Biochemist: The target is a DUF503 domain-containing protein from an Acidimicrobiia bacterium.

Target sequence: MDARALEVGLRLSNVHSLKAKRSVVRHVITDLHKAFPHIGIAEVDHQDQWQRATLGLALVAQRPGMLDRVTQEITRFLDRRPDVELLSIAAAYLDPEA

Starting nanobody, numbered sequentially along the chain: QVQLVESGGGLVQAGGSLRLSCAASGFGSSIITMRWYRQAPGKEREWVAAIYVGDGETYYADSVKGRFTISRDNAKNTVYLQMNSLKPEDTAVYYCNVLARPSATLIRGYWGQGTQVTVSA

Folding the sequences together gives this model.
Amino acid sequence: MDARALEVGLRLSNVHSLKAKRSVVRHVITDLHKAFPHIGIAEVDHQDQWQRATLGLALVAQRPGMLDRVTQEITRFLDRRPDVELLSIAAAYLDPEA
Amino acid sequence: QVQLVESGGGLVQAGGSLRLSCAASGFGSSIITMRWYRQAPGKEREWVAAIYVGDGETYYADSVKGRFTISRDNAKNTVYLQMNSLKPEDTAVYYCNVLARPSATLIRGYWGQGTQVTVSA
């Protein structure tokens, strides 16, 4: 088993309230679940800011190459959306036998 | 050090064309996506177009589809935005943005300083 946690930093376009932010973030999470049904997703930081969102993603795969491929697909999926700016992705890898 | 240098902005009449360039240096082979954004006076920055380095696939905002073309010179890490049939609504500062992998655990966006495009009626 190979696992990876991603911290995804986003800036939100044309968002002027926390209500509007929550709607955008919900749509992004919903679309991620549709495209990647086996990943865990949560908003993990910046909940009090309307122009920022931080998502935590949890990926599990049988092989490390699959984690790299899924990470690339997630990056591309987020990067092409007009409603968010992808600021960064930081990864933490699980190595049970270091 | 990494650098992004935009060029090609200017003043043009409606219906005209401009070609923007962005030279990316210091990135080596770490670039994932090259993108263009724009910011009109009094508005928030908006995405315009993207090109992926790996497969060359391109994407466009609905407002520019059919008029703008993004392309890349693979040998130079240089991205271009060909803007045709320009409208006054296209007036903005255009920003180059690069999504890159500076380390094994980080993907990060980098911004240029912008180039002004002004489209007169």

Structural biologist: None of these binders has been made or tested, so all structures and binding effects are predictions.

Biochemist: What happens with asparagine in place of the nanobody's Glu57 and isoleucine in place of its Thr105?

Structural biologist: The variant underperforms the starting design in silico and has no reliable pose. Asparagine cannot keep the salt bridge from Glu57, in CDR2, to the target's Arg76. Thr105, in CDR3, lies against the target's Ala91 and Tyr93. Either mutation could be responsible.

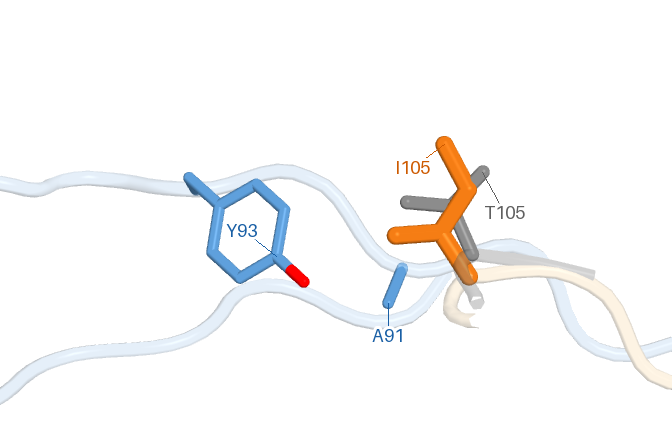
Isoleucine in place of Thr105 near the target's Ala91 and Tyr93, with the old side chain gray, the new one orange and target residues blue. These views use one predicted model apiece and draw its polar contacts as dashes; only those that persist from model to model count as bonds in the text.

Biochemist: And tyrosine in place of Asp55?

Structural biologist: Predicted binding is reduced, and the placement becomes uncertain. Asp55, in CDR2, also forms a salt bridge with the target's Arg76. Tyrosine removes the charge and adds bulk, and either might matter.

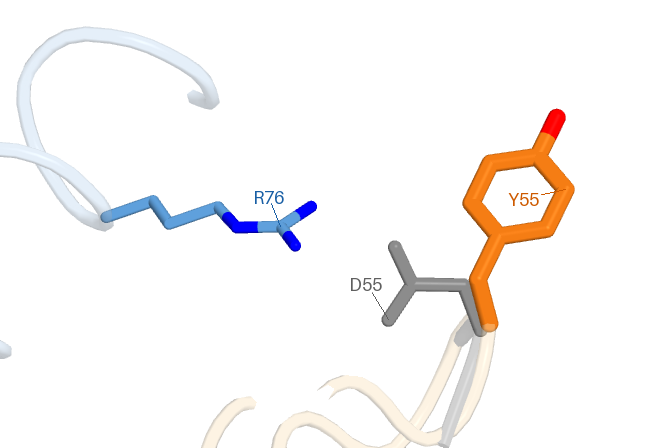
Tyrosine in place of Asp55, laid onto the earlier pose, by the target's Arg76.

Biochemist: What about arginine in place of Asp55, with leucine in place of Ile107?

Structural biologist: This scores below the starting design, with no dependable pose. Arginine would face the target's Arg76 with a like charge. Leucine also reshapes a CDR3 residue that rests on the target's Ile89 and hydrogen-bonds to it backbone to backbone, so the cause is ambiguous.

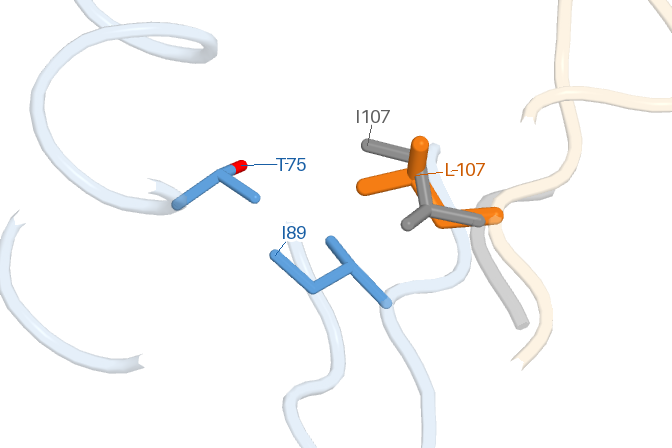
Leucine in place of Ile107, laid onto the earlier pose, by the target's Thr75 and Ile89.

Biochemist: How does glutamate in place of Asp55 fare?

Structural biologist: It is predicted to weaken binding, and the pose is unresolved. Glutamate keeps the charge that pairs with the target's Arg76, so its extra length may be the difficulty.

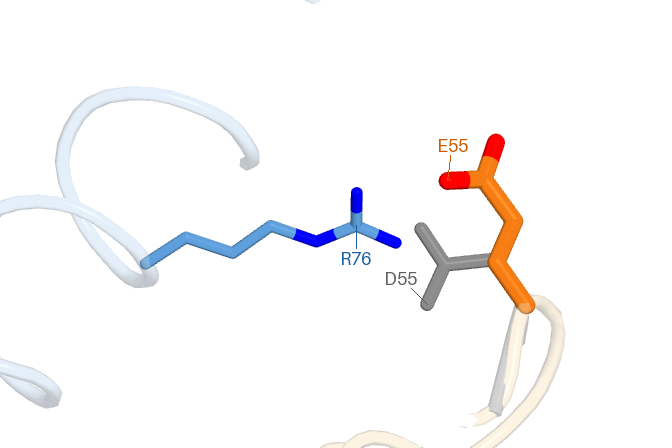
Glutamate in place of Asp55, by the target's Arg76.

Biochemist: Take proline in place of Ala104 and glutamate in place of Gly109, both in CDR3.

Structural biologist: Predicted binding is improved, and this becomes the working design. Glu109 keeps glycine's backbone hydrogen bond to the target's Leu87, adds packing there and forms a salt bridge with the target's Arg11. Pro104 gives up alanine's backbone hydrogen bond to the target's Tyr93.

In the framework, Tyr37 gains hydrogen bonds to the target's Arg11 and Glu85, while Arg45 leaves both residues, losing a repulsion and a salt bridge. The new charge pairing plausibly helps, but proline could also contribute by stiffening the loop.

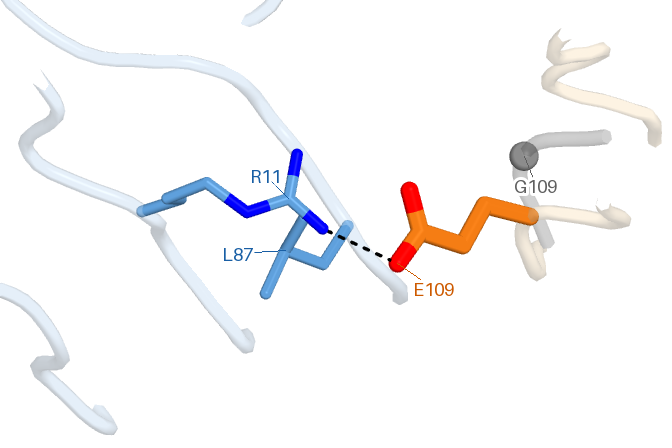
Glutamate in place of Gly109, by the target's Arg11 and Leu87.

Biochemist: What of arginine in place of Tyr52 and isoleucine in place of Glu57?

Structural biologist: The pair scores far below the working design and yields no credible pose. Tyr52, in CDR2, lies against the target's Asp79 and Arg80, and Glu57 now pairs with that arginine. Adding a positive charge while removing a negative one probably suits this arginine-bearing helix poorly.

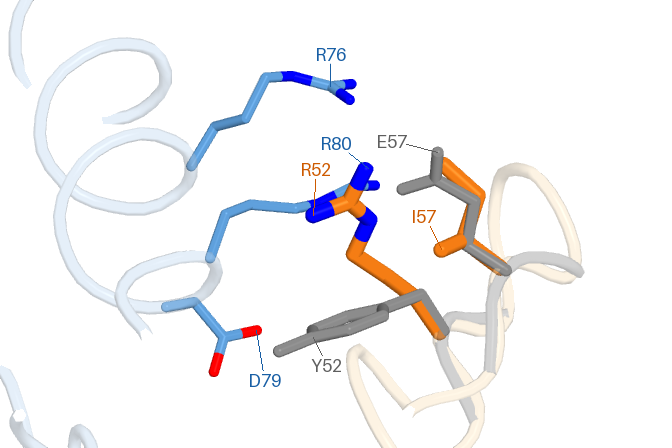
Arginine in place of Tyr52 and isoleucine in place of Glu57, laid onto the earlier pose, by the target's Arg76, Asp79 and Arg80.

Biochemist: And tryptophan in place of Arg35, with lysine in place of Glu109?

Structural biologist: That is expected to be a much weaker binder, with no settled placement. Tryptophan cannot reproduce the salt bridge from Arg35, in CDR1, to the target's Asp79, and lysine would put a positive charge by the target's Arg11. Both could hurt.

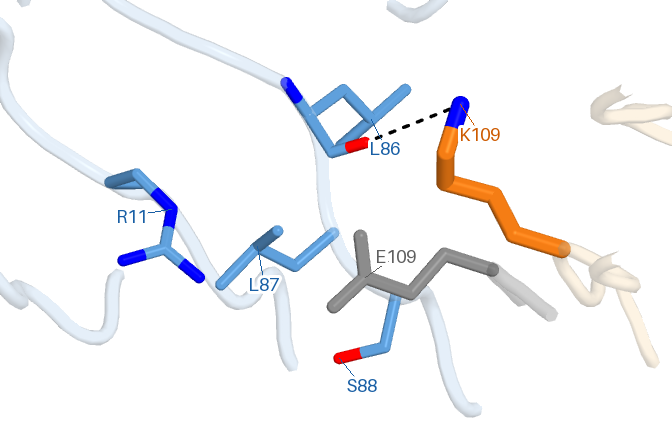
Lysine in place of Glu109, by the target's Arg11, Leu86, Leu87 and Ser88.

Biochemist: Suppose we have aspartate in place of Gly56, aspartate in place of Thr105 and glycine in place of Glu109.

Structural biologist: Predicted binding is essentially unchanged, so the working design stays. Position 56, in CDR2, makes no stable contact either way. Asp105 keeps threonine's contacts and adds a hydrogen bond to the target's Tyr93. Gly109 loses the salt bridge to the target's Arg11 but retains the backbone bond to its Leu87. Gains and losses may cancel.

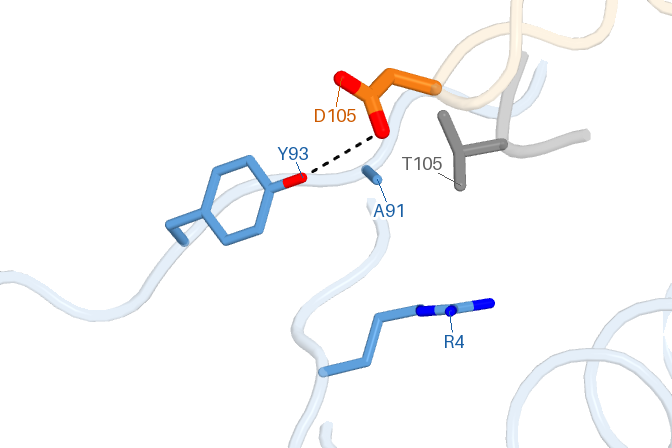
Aspartate in place of Thr105, by the target's Arg4, Ala91 and Tyr93.

Biochemist: What comes of histidine in place of Thr33 and tyrosine in place of Arg101?

Structural biologist: The variant underperforms badly in silico, and its pose is uncertain. Thr33, in CDR1, hydrogen-bonds to the target's Asp79, whereas Arg101, in CDR3, only grazes its Gln72 and Thr75. Histidine may be too large for that hydrogen-bonding site, though tyrosine cannot be cleared.

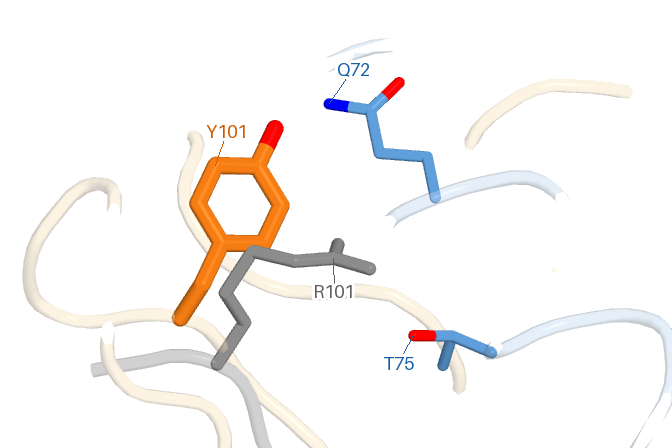
Tyrosine in place of Arg101, by the target's Gln72 and Thr75.

Biochemist: How about serine in place of Thr33, tryptophan in place of Tyr52 and leucine in place of Arg108?

Structural biologist: Together they outperform the working design in silico, and all are carried forward. The pose shifts. Ser33 keeps the hydrogen bond to the target's Asp79. Trp52 loses tyrosine's bond to that residue's backbone but spreads over the target's Gln72, Thr75, Arg76 and Asp79. Leu108, in CDR3, only brushes the target's Leu87 and Ser88, as arginine does.

The nanobody's Glu44 gains a hydrogen bond to the target's Asn14 backbone, while Glu57 loses its salt bridge and Tyr37 its hydrogen bonds. Broader aromatic packing on the helix is an attractive explanation, but tryptophan's share is not isolated.

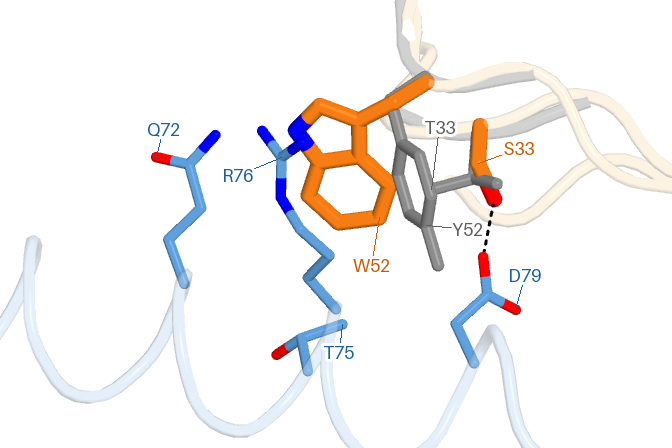
Tryptophan in place of Tyr52 and serine in place of Thr33, with the old binder laid onto the new pose, by the target's Gln72, Thr75, Arg76 and Asp79.

Biochemist: Next, glutamate in place of Trp52 and aspartate in place of Tyr59?

Structural biologist: Predicted binding is sharply reduced, without a trustworthy pose. Tyr59, in CDR2, hydrogen-bonds to the target's Arg76 and lies against both it and Arg80. Acids might seem suited to those arginines, but they probably cannot replace the broad surfaces of the two rings.

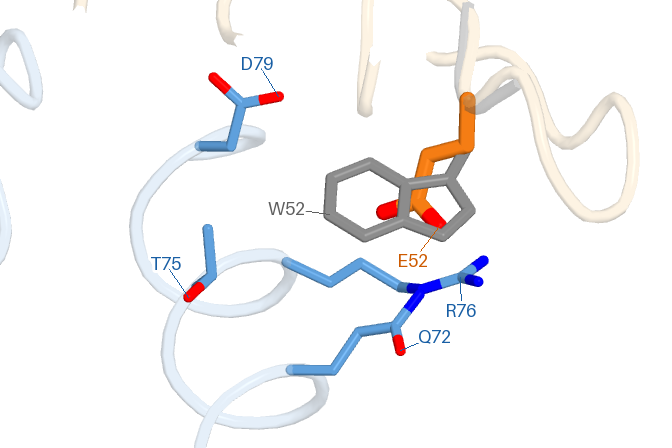
Glutamate in place of Trp52, laid onto the earlier pose, by the target's Gln72, Thr75, Arg76 and Asp79.

Biochemist: Consider tyrosine in place of Ser33, leucine in place of Ile107 and leucine in place of Glu109.

Structural biologist: This scores far below the working design and has no clear placement. Tyrosine may crowd the target's Asp79, and Leu107 may fit its Ile89 less well. Glu109 now rests on the target's Leu87 and like-charged Glu85, so leucine there is not obviously harmful. The effects cannot be separated.

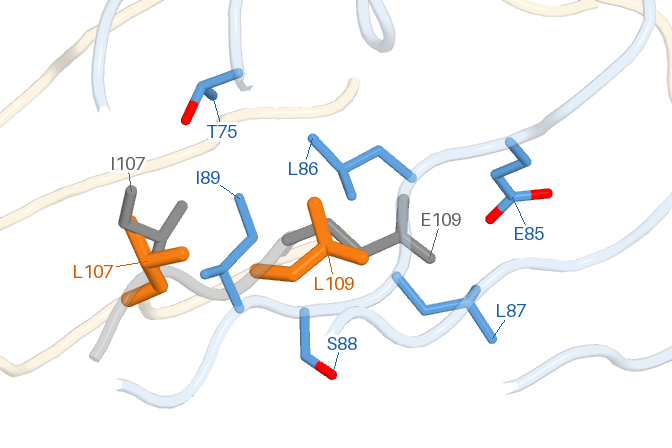
Leucine in place of both Ile107 and Glu109, laid onto the earlier pose, by the target's Thr75, Glu85, Leu87 and Ile89.

Biochemist: And glutamate in place of Trp52, with aspartate in place of Leu108?

Structural biologist: The combination is predicted to weaken binding greatly, and no firm pose emerges. Leu108 hardly contacts the target, so suspicion falls on losing tryptophan's packing and bringing an acid near the target's Asp79. Still, Glu52 never appears alone.

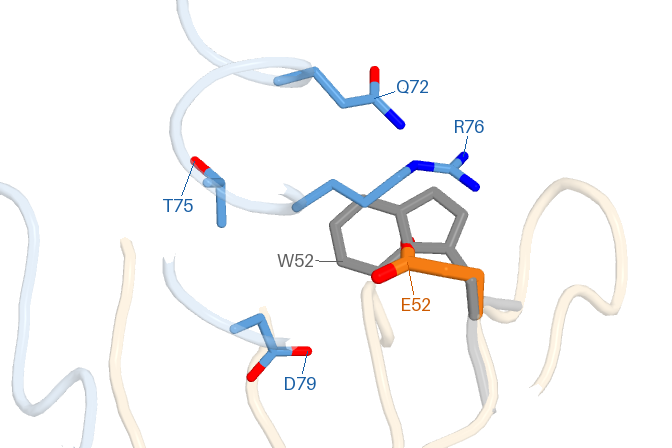
Glutamate in place of Trp52, laid onto the earlier pose, by the target's Gln72, Thr75, Arg76 and Asp79.

Biochemist: What about glutamate in place of Asp55, proline in place of Leu99 and lysine in place of Leu108?

Structural biologist: I expect a far weaker binder from the prediction, which leaves the pose undetermined. Leu99, in CDR3, sits against the target's Leu86, and proline could disturb both that contact and the loop's backbone. Glu55 is already unfavorable alone in the starting design, and lysine's part is unclear.

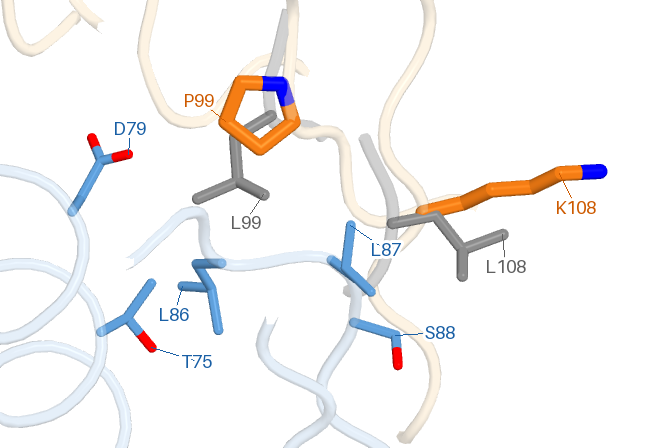
Proline in place of Leu99 and lysine in place of Leu108, laid onto the earlier pose, by the target's Asp79, Leu86, Leu87 and Ser88.

Biochemist: Then glutamine in place of Tyr59 and glutamate in place of Leu99?

Structural biologist: Predicted binding is greatly reduced, with no convincing pose. Glutamine can hydrogen-bond but lacks a ring to lay against the target's Arg76 and Arg80. Glutamate would put a charge against the target's hydrophobic Leu86. Either could be costly.

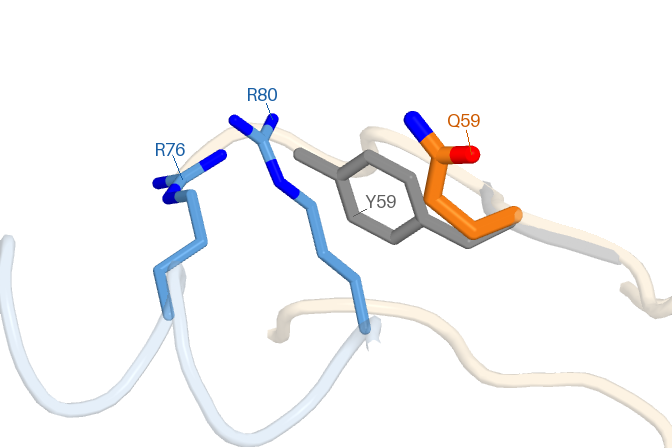
Glutamine in place of Tyr59, laid onto the earlier pose, by the target's Arg76 and Arg80.

Biochemist: How do leucine in place of Ile32, in CDR1, and alanine in place of Gly54, in CDR2, compare?

Structural biologist: They score above the working design and are both kept. Neither original residue contacts the target consistently, nor does Ala54, and Leu32 only skims the target's Gln72 and Thr75. The effect may be indirect: Ile107 gains packing on the target's Thr75, and Arg101 gains a salt bridge to its Asp68, though it also nears its positively charged Arg4.

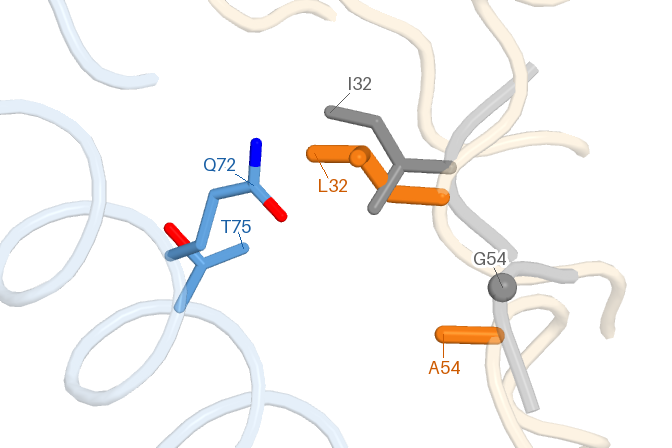
Leucine in place of Ile32 and alanine in place of Gly54, with the target's Gln72 and Thr75.

Biochemist: What does glutamine in place of Arg101 do?

Structural biologist: It is predicted to strengthen binding and joins the working design. Glutamine gives up the salt bridge to the target's Asp68 and only lightly touches its Gln72, but the repulsion from its Arg4 is gone. That relief may be worth more than the bridge.

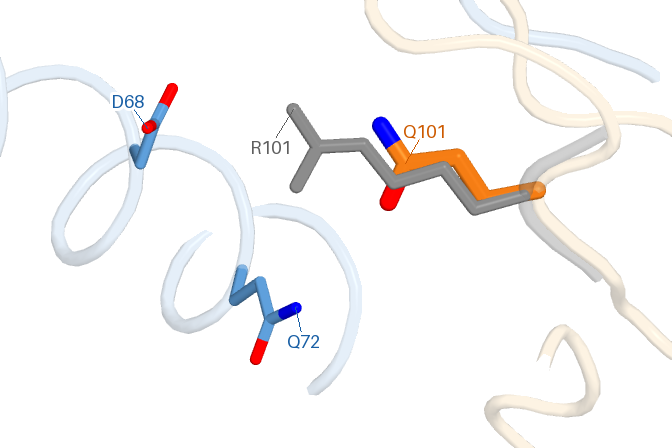
Glutamine in place of Arg101, by the target's Asp68 and Gln72.

Biochemist: And glycine in place of Arg35, tryptophan in place of Tyr59 and proline in place of Leu108?

Structural biologist: The variant underperforms by a wide margin in silico and lacks a reliable pose. Glycine removes the salt bridge to the target's Asp79, and tryptophan lacks tyrosine's hydroxyl for bonding to its Arg76. Proline could distort the CDR3 stretch that pairs with the target's strand. Any of these might account for it.

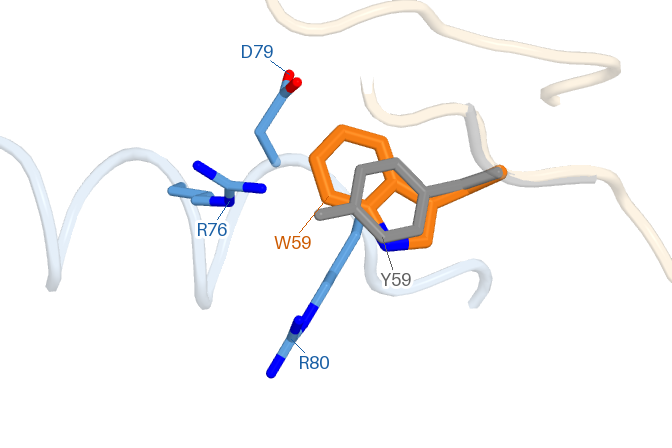
Tryptophan in place of Tyr59, laid onto the earlier pose, by the target's Arg76, Asp79 and Arg80.

Biochemist: What about lysine in place of Arg35 and valine in place of Asp55?

Structural biologist: Predicted binding is about the same, and the working design is retained. Lys35 preserves the salt bridge to the target's Asp79 and adds packing and a hydrogen bond to its backbone. Val55 loses the salt bridge to the target's Arg76 and scarcely reaches it. That bridge thus seems dispensable here, either because lysine compensates or because compactness matters more than charge at position 55.

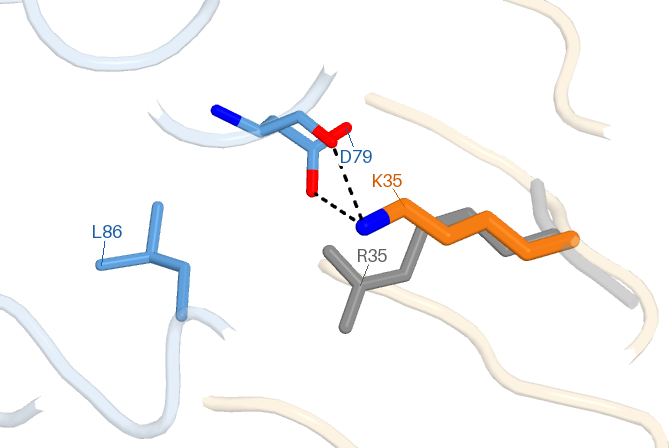
Lysine in place of Arg35, by the target's Asp79 and Leu86.

Biochemist: Which design is best overall?

Structural biologist: The one carrying Leu32, Ser33, Trp52, Ala54, Gln101, Pro104, Leu108 and Glu109. It scores far above the starting design, with a confidently predicted interface.

Final sequence: QVQLVESGGGLVQAGGSLRLSCAASGFGSSILSMRWYRQAPGKEREWVAAIWVADGETYYADSVKGRFTISRDNAKNTVYLQMNSLKPEDTAVYYCNVLAQPSPTLILEYWGQGTQVTVSA

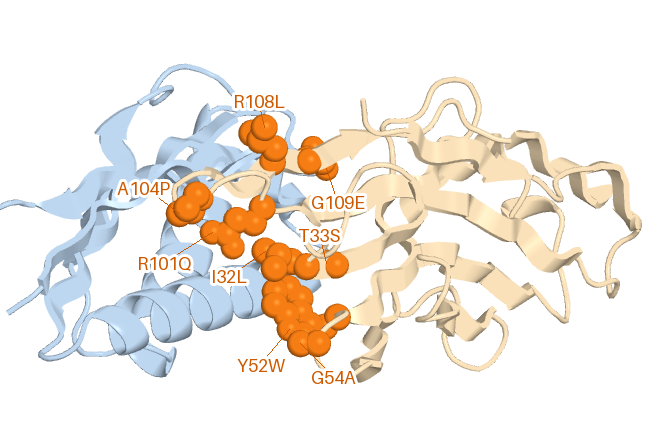
The final complex, with the target pale blue, the binder pale orange and side chains that differ from the start as orange spheres.

Biochemist: So what does this target want from a binder?

Structural biologist: The predictions favor gripping a helix and a neighboring strand together. On the helix, the target's Asp79 takes a small hydroxyl residue at binder position 33 and a positive side chain at 35. Its Thr75, Arg76 and Arg80 suit the binder's aromatic Trp52 and Tyr59. Binder Asp55 and Glu57 pair with the target's Arg76, though compact valine at 55 is tolerated alongside Lys35.

Along the strand, binder positions 105, 107 and 109 make backbone hydrogen bonds to the target's Ala91, Ile89 and Leu87. The binder's hydrophobic Leu99, Leu106 and Ile107 cover the target's Leu86, Ala90 and Ile89, and framework Tyr37 and Arg45 meet its Glu85. Neutral glutamine is preferred to arginine at binder position 101.

The predictions argue against longer side chains at binder position 55. Less certainly, since these come in combinations, they disfavor bulk at 33, losing the positive charge at 35, trading the rings at 52 and 59 for charged or polar side chains, and proline or an acid at 99.